The binder covers a largely nonpolar surface on a SpoIIAA-like protein from Dokdonia, formed by helical stretches and their adjoining loops. The binder itself is a helical miniprotein of 72 residues.

Target sequence: MVLDYDLADNTIAYVFDGPMDATTIEALRHQIERKLEIHNRINVYLEDRGVEYFTLYSVIVGIIFPLQHHKRFNRVAMVTDRSWIHLLSAINNQFISGEIRNYTSEKRVEAMQWVSKS

Starting binder: MSKKEFIKELIEAFKELAKENPDIKLDLDDKEIKELIDTAEKNSAKEAIKIFLIYILKKNGMDDLAEELKKQ

Computed backbone of the complex, before any changes:
Amino acid sequence: MVLDYDLADNTIAYVFDGPMDATTIEALRHQIERKLEIHNRINVYLEDRGVEYFTLYSVIVGIIFPLQHHKRFNRVAMVTDRSWIHLLSAINNQFISGEIRNYTSEKRVEAMQWVSKS
Amino acid sequence: MSKKEFIKELIEAFKELAKENPDIKLDLDDKEIKELIDTAEKNSAKEAIKIFLIYILKKNGMDDLAEELKKQ
């Protein structure tokens, strides 16, 4: 689900609460690619709000896509209570030109404030 | 972080993923882990990550996707 109230045009917010599968990850990928047609770098807020399960495909794309676009991200907030996602995002953070920050679910407002900085 | 540490952390992340997602198979013995690390040391960090992901895809029967990733 895309949350875009009061967001700058170069910023996407996406909340996940069902299966993280091929349909879900490709929808996110498409939304990001549309923004990248207009903007050189974008900000992204991602929130795991009780994802039911993850397919291997979705995890692989989640790792590979940021690496393929490593110069196209500015601020990326990953909001989740899953430690393995925090670990994977920290790995990706070593390779992108921007910054990925991990937040727990209780820090989601802080995450949105950080991503929304100009 | 060294390439050895990156691959070890990838393995740990996938072990935790597999605990939450029983359809994902991750059975890596110490010999397989050593070979993944040794292979990673001969490549760039980005290529080492890709090699690891290709290996995991093949272990889970996703050979077509593994071959597609290999071409990238």
């Amino acid at each position: 689900m895309v949350l875009d109230y009061d967001l700058a045009d170069n910023t996407i917010a996406y909340v996940f609460d069902g299966p993280m599968d091929a349909t879900t990850i490709e929808a996110l990928r498409h939304q990001i690619e549309r923004k990248l047609e207009i903007h050189n770098r974008i900000n992204v807020y991602l929130e795991d709000r009780g994802v039911e399960y993850f397919t291997l495909y979705s995890v692989i794309v989640g790792i590979i896509f940021p690496l393929q676009h490593h110069k196209r991200f500015n601020r990326v907030a990953m909001v989740t209570d899953r430690s393995w996602i925090h670990l994977l995002s920290a790995i990706n953070n070593q390779f992108i030109s921007g910054e990925i920050r991990n937040y727990t679910s209780e820090k989601r407002v802080e995450a949105m404030q950080w991503v929304s900085k100009s | 972080m060294s390439k050895k540490e990156f691959i070890k952390e990838l393995i740990e992340a996938f072990k935790e993923l597999a605990k939450e997602n029983p359809d994902i198979k991750l059975d890596l013995d110490d010999k397989e882990i050593k070979e993944l690390i040794d292979t990673a040391e001969k490549n760039s960090a980005k290529e080492a990550i890709k090699i690891f992901l290709i290996y995991i895809l093949k272990k889970n029967g996703m050979d077509d996707l593994a071959e597609e990733l290999k071409k990238q």

Every structure and outcome here is computed, and no affinity has been measured. Each mutant is made from, and compared with, the best design so far, called the parent.

## K46N

Q: The binder's K46, in helix 3, rests against target F95. What would you expect from K46N?

A: Expect weaker binding, with no reliable pose predicted. Lysine can lay its long carbon chain against an aromatic ring, and the short, polar asparagine probably offers too little nonpolar surface. The parent stays.

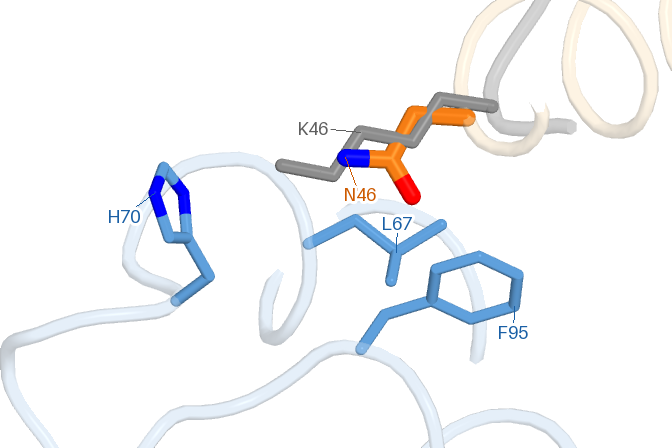
K46N beside target L67, H70 and F95, with the old side chain gray, the new one orange and target residues blue. Dashes in these pictures mark polar contacts in a single prediction; the discussion ignores those that don't recur across predictions.

## F14Y

Q: In binder helix 1, F14 packs against target V59, I60 and I63. Does F14Y increase predicted binding, decrease it or leave it unchanged?

A: It decreases it sharply, and the mutant cannot be placed with confidence. Tyrosine adds only a hydroxyl, but these target side chains cannot hydrogen bond to it, so burying it is probably costly. F14 stays.

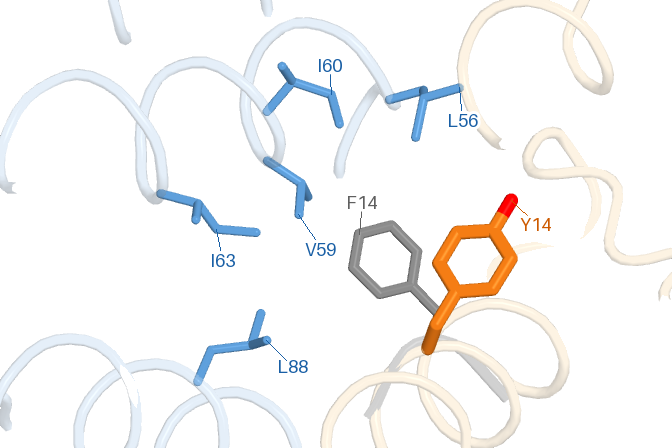
F14Y laid onto the parent's pose, with target L56, V59, I60, I63 and L88.

## I49W

Q: The binder's I49, in helix 3, touches target L67 and F95. Is I49W tolerated without loss of predicted affinity?

A: No, predicted affinity falls, and the pose is uncertain. Tryptophan suits nonpolar surroundings in principle, but its broad double ring may be the wrong shape for this space. The mutation is dropped.

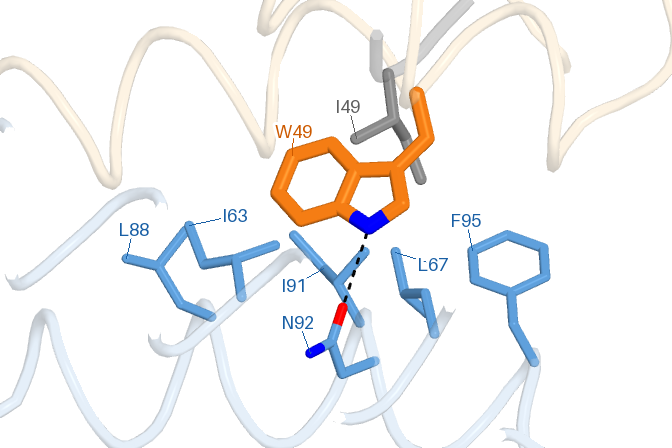
I49W among target I63, L67, L88, I91, N92 and F95.

## I56V

Q: Further along binder helix 3, I56 meets target L56. Is the I56V mutant modelled as better, worse or equivalent?

A: Equivalent. Valine still reaches target L56, which suggests that isoleucine's extra carbon adds little here. With no clear gain, the parent stays.

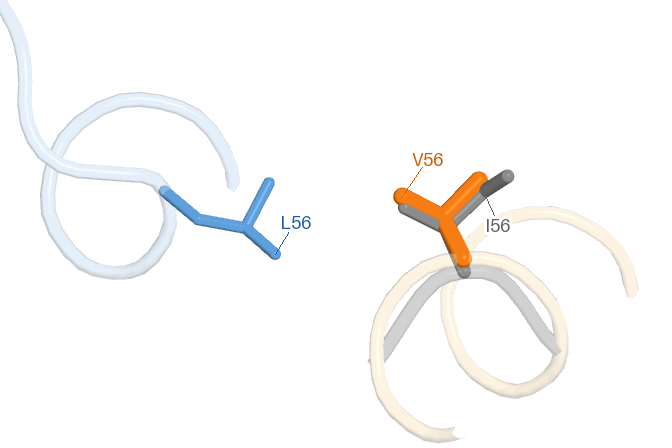
I56V next to target L56.

## E20Y and M62Y

Q: E20, in binder helix 1, lies against target R82 and W84, forming a salt bridge with the first and a hydrogen bond with the second. The binder's loop residue M62 touches target L56 and Y57. What would you expect from E20Y with M62Y?

A: Expect weaker binding, with no dependable pose in the prediction. Tyrosine cannot replace the salt bridge, and a rigid ring may fit poorly where flexible methionine sat. Either mutation could be responsible, and neither is kept.

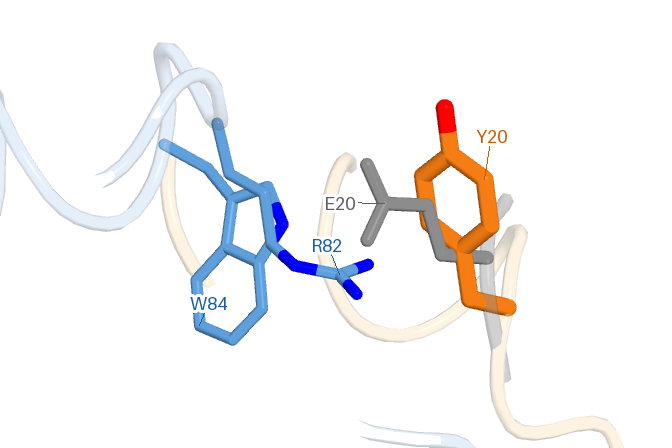
E20Y with target R82 and W84.

## E16I

Q: The binder's E16, in helix 1, hydrogen bonds to target S83 and the backbone of W84, and also packs against W84. How would you classify the effect of E16I on predicted binding?

A: Increased. Isoleucine gives up both hydrogen bonds but stays against target W84. Elsewhere, binder F14 loses contact with target I60, and binder E20 no longer packs against W84. A nonpolar neighbor probably suits the tryptophan better than a carboxylate, which is costly to strip of water. This mutant becomes the parent.

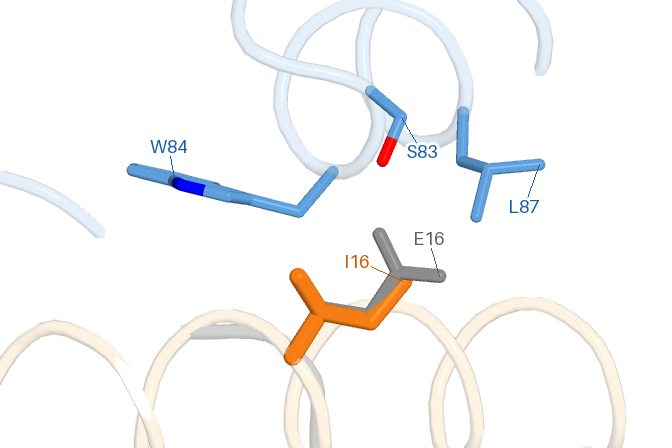
E16I beside target S83, W84 and L87.

## F14A and I24M

Q: Binder F14 now touches target V59 and I63, while the binder's loop residue I24 touches target L56. Are F14A and I24M tolerated together?

A: No, predicted affinity drops steeply. Alanine makes no lasting target contact, although methionine reaches target T55 and L56. Binder F6, A13 and N21 also lose their packing against target Q94, W84 and F54, respectively. A cavity left by the missing ring is a plausible cause, but I24M may contribute. Both are discarded.

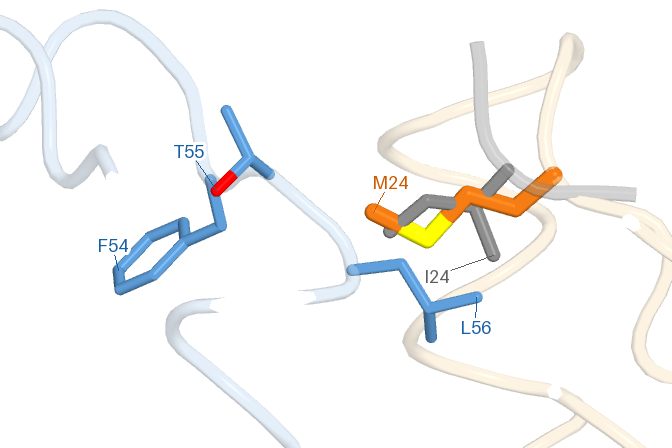
I24M near target F54, T55 and L56.

## K46L

Q: Binder K46 still rests on target F95. Is the K46L mutant modelled as better, worse or equivalent?

A: Better, by a wide margin. Leucine keeps the contact with target F95 and adds one with L67. Together with the asparagine result, this suggests that the site favors nonpolar bulk without a polar tip. K46L joins E16I in the parent.

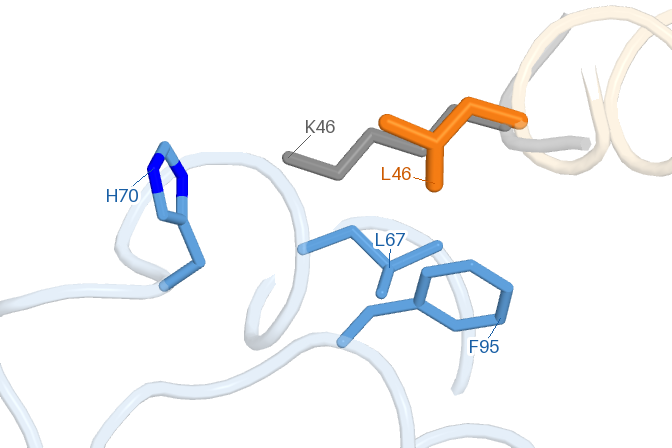
K46L beside target L67, H70 and F95.

## L69I

Q: In binder helix 4, L69 lies against target I64. What would you expect from L69I?

A: Expect roughly unchanged binding. Isoleucine keeps the same partner, and binder F14 regains contact with target I60. The two side chains share size and nonpolar character, and their branching seems to matter little here. The parent keeps L69.

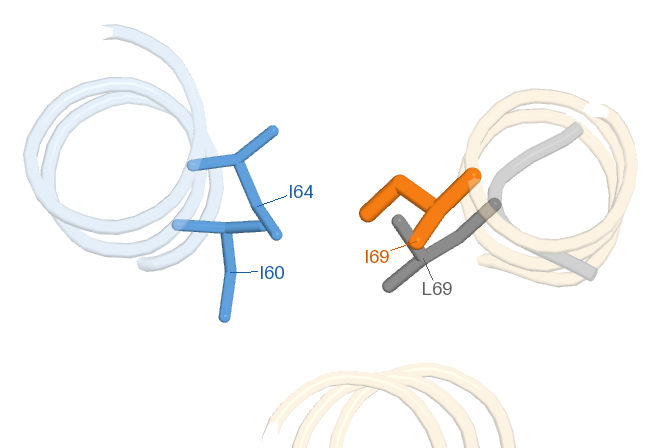
L69I with target I60 and I64.

## L53V

Q: The binder's L53, in helix 3, nestles against target I60, I63 and I64. Does L53V increase predicted binding, decrease it or leave it unchanged?

A: It decreases it greatly. Valine reaches only target I60, and although binder F14 also picks up that residue, this does not compensate. The shorter side chain probably leaves a gap in the middle of the interface, and valine is also less favorable in helices. L53 stays.

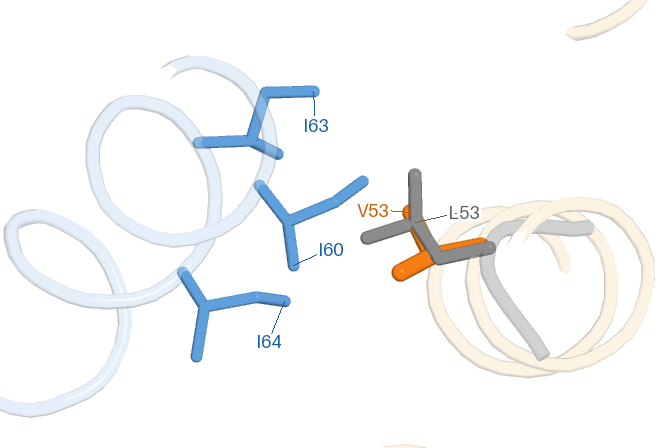
L53V facing target I60, I63 and I64.

## I24V and L69R

Q: Binder I24 contacts target L56, and binder L69 contacts target I64. Can the design take I24V with L69R without losing predicted affinity?

A: No, the predicted loss is large. Both new residues keep their partners, but binder L46 loses target F95 and binder L57 loses target L56. Arginine's charge beside a nonpolar patch, or valine's shorter reach, may unsettle the fit. Their effects cannot be separated, and neither is kept.

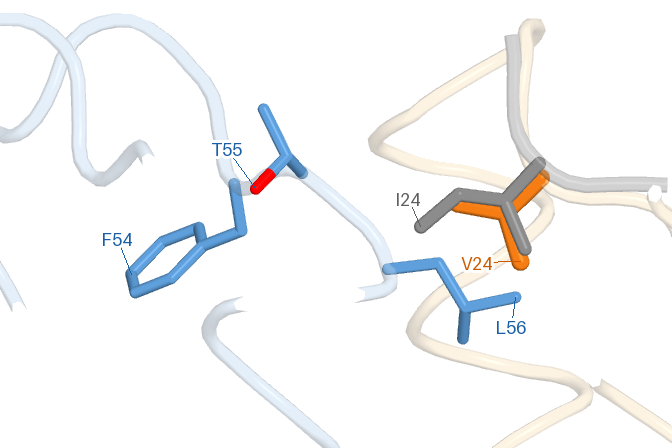
I24V near target F54, T55 and L56.

## L17M

Q: In binder helix 1, L17 touches target V59 and W84. Is the L17M mutant modelled as better, worse or equivalent?

A: Better. Methionine touches the same residues, so the contacts alone do not explain the gain. Its flexible, unbranched chain may settle more comfortably against the tryptophan ring. L17M is carried forward.

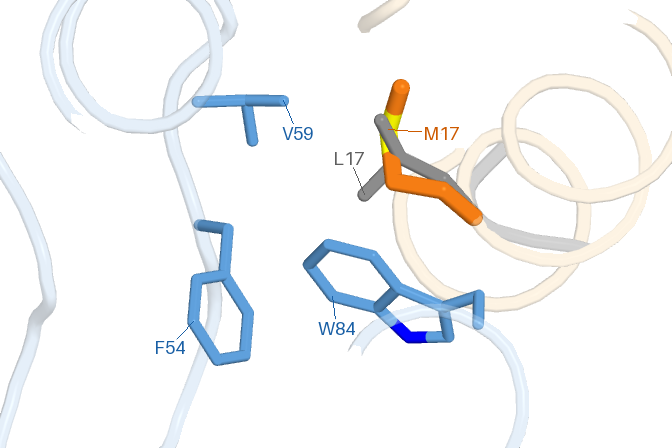
L17M among target F54, V59 and W84.

## I49Y and E68K

Q: Binder I49 packs against target L67 and F95, while E68, in binder helix 4, has no persistent target contact. What would you expect from I49Y with E68K?

A: Expect stronger binding, probably. Tyrosine keeps target L67 and F95, extends to I63, I91 and N92, and hydrogen bonds to N92. Lysine makes no lasting target contact, and binder F14 loses target V59. A ring slimmer than tryptophan's, with a partner for its hydroxyl, plausibly suits this pocket, though a contribution from E68K cannot be excluded. Both mutations enter the parent.

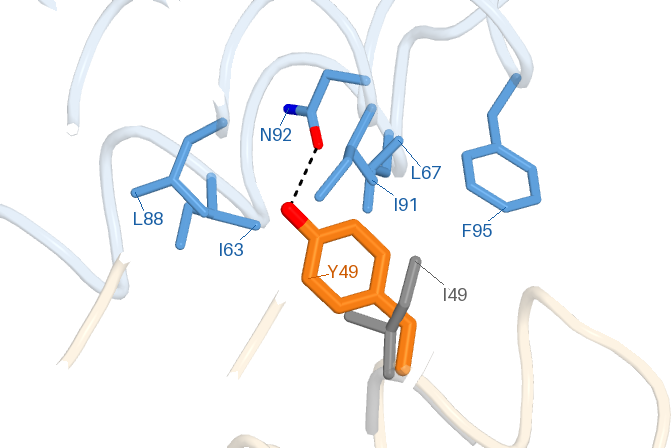
I49Y among target I63, L67, L88, I91, N92 and F95.

## Y49N

Q: Binder Y49 now spans target I63, L67, I91, N92 and F95, with a hydrogen bond to N92. How would you classify the effect of Y49N on predicted binding?

A: Decreased, and heavily so. Asparagine only grazes target I63 and L67, and the hydrogen bond is gone. Polarity alone seems insufficient: the side chain probably needs to fill the pocket and reach across it to N92. Y49 stays.

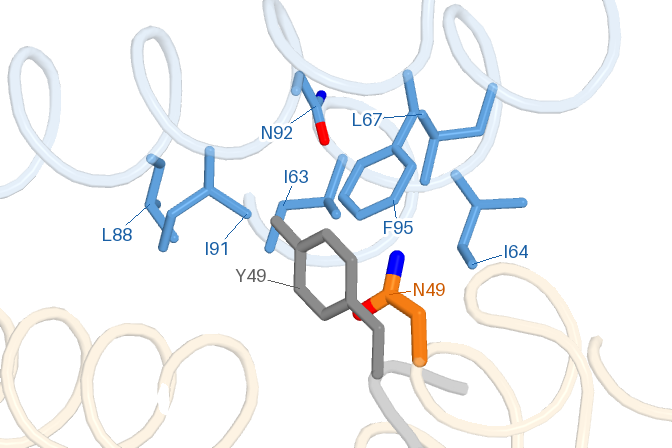
Y49N among target I63, I64, L67, L88, I91, N92 and F95.

## I16V and M62Q

Q: Binder I16 lies on target W84, and binder M62 on target L56 and Y57. Is I16V with M62Q tolerated without loss of predicted affinity?

A: No, much of the predicted affinity is lost. Valine still meets target W84, but glutamine merely brushes L56 and Y57. A polar amide may be a poor substitute for methionine on this patch, although the smaller valine could also matter. The parent is unchanged.

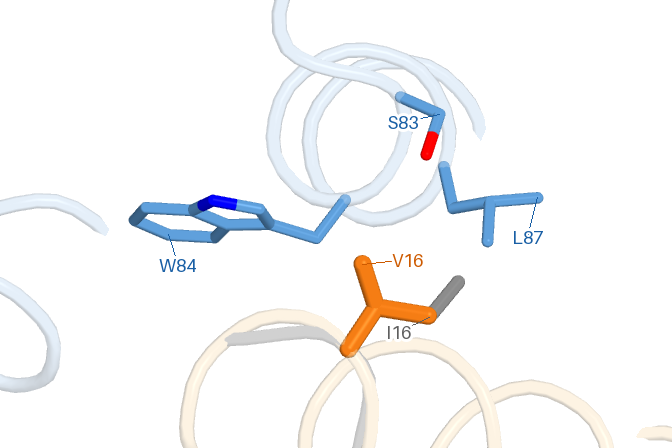
I16V beside target S83, W84 and L87.

## F6L and L57A

Q: F6, in binder helix 1, touches target I91 and F95, and L57, in binder helix 3, touches target L56 and I60. Is the mutant with F6L and L57A modelled as better, worse or equivalent?

A: Equivalent. Leucine keeps only target F95, and alanine scarcely reaches I60. Binder L69 gains contact with target I60 while binder F14 loses it. The contacts do not fully explain this tolerance, though local repacking may offset the smaller side chains. The parent stays.

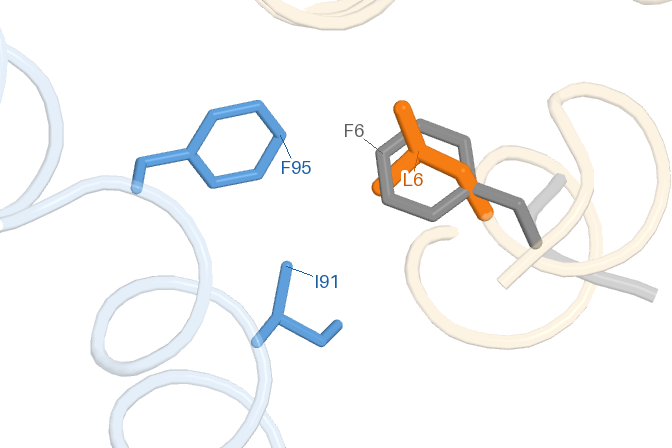
F6L next to target I91 and F95.

## E9D and E20R

Q: In binder helix 1, E9 only skims target I91, while E20 keeps its salt bridge to target R82 and its hydrogen bond to W84. What would you expect from E9D with E20R?

A: Expect much weaker binding. Aspartate skims target I91 as before, but arginine has no stable target contact. Losing both polar links and placing a positive charge near target R82 is the likelier cause, although E9D is never tested alone. Neither mutation is kept.

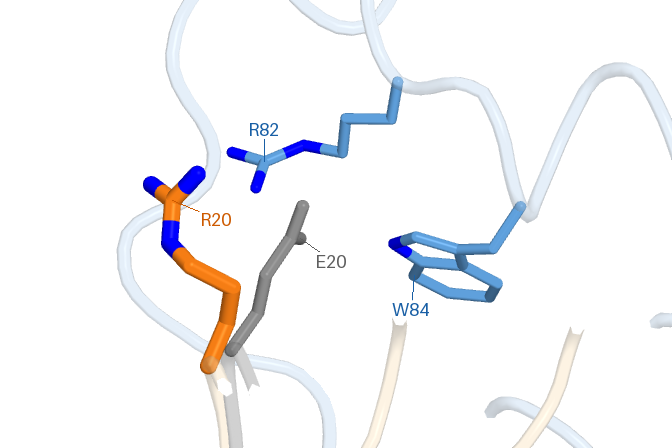
E20R with target R82 and W84.

## The resulting design

The best design carries E16I, L17M, K46L, I49Y and E68K. It is predicted to bind far better than the starting binder, and its interface is modelled with confidence.

Final binder: MSKKEFIKELIEAFKIMAKENPDIKLDLDDKEIKELIDTAEKNSALEAYKIFLIYILKKNGMDDLAEKLKKQ

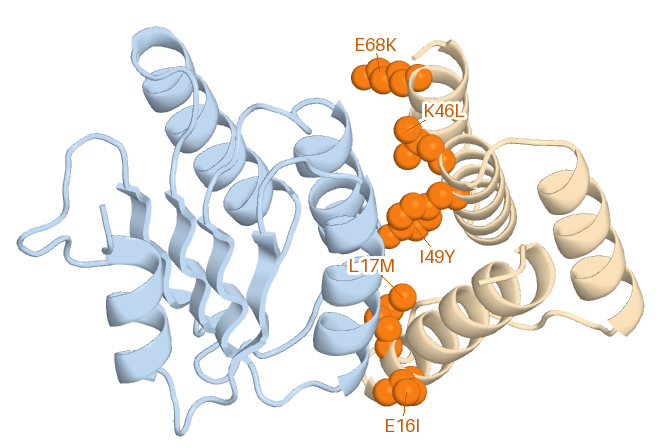
The final complex, with the target pale blue, the binder pale orange and side chains that differ from the start shown as orange spheres.

## What this target wants

The predictions favor close nonpolar packing through the center of the interface. Binder F14 and L53 cover the target's I60 and I63, and they appear to need an unsubstituted phenyl ring and leucine's full reach, respectively. Near target L67 and F95, leucine is favored at binder position 46 over lysine or asparagine. Position 49 does best in designs with tyrosine, which fills the neighboring pocket and hydrogen bonds to target N92.

Around target W84, the predictions favor isoleucine at binder position 16 and methionine at 17. They also support keeping E20, which pairs with target R82, and M62, against target L56 and Y57, though both are changed only alongside other mutations. Binder positions 56 and 69 accept similar nonpolar residues, and 6 and 57 tolerate being trimmed together, all without predicted gain.

The changes to avoid, on these predictions, are a hydroxyl at binder position 14, a shorter side chain at 53, tryptophan at 49, and asparagine at 46 or 49. A positive charge facing target R82 is probably also unfavorable.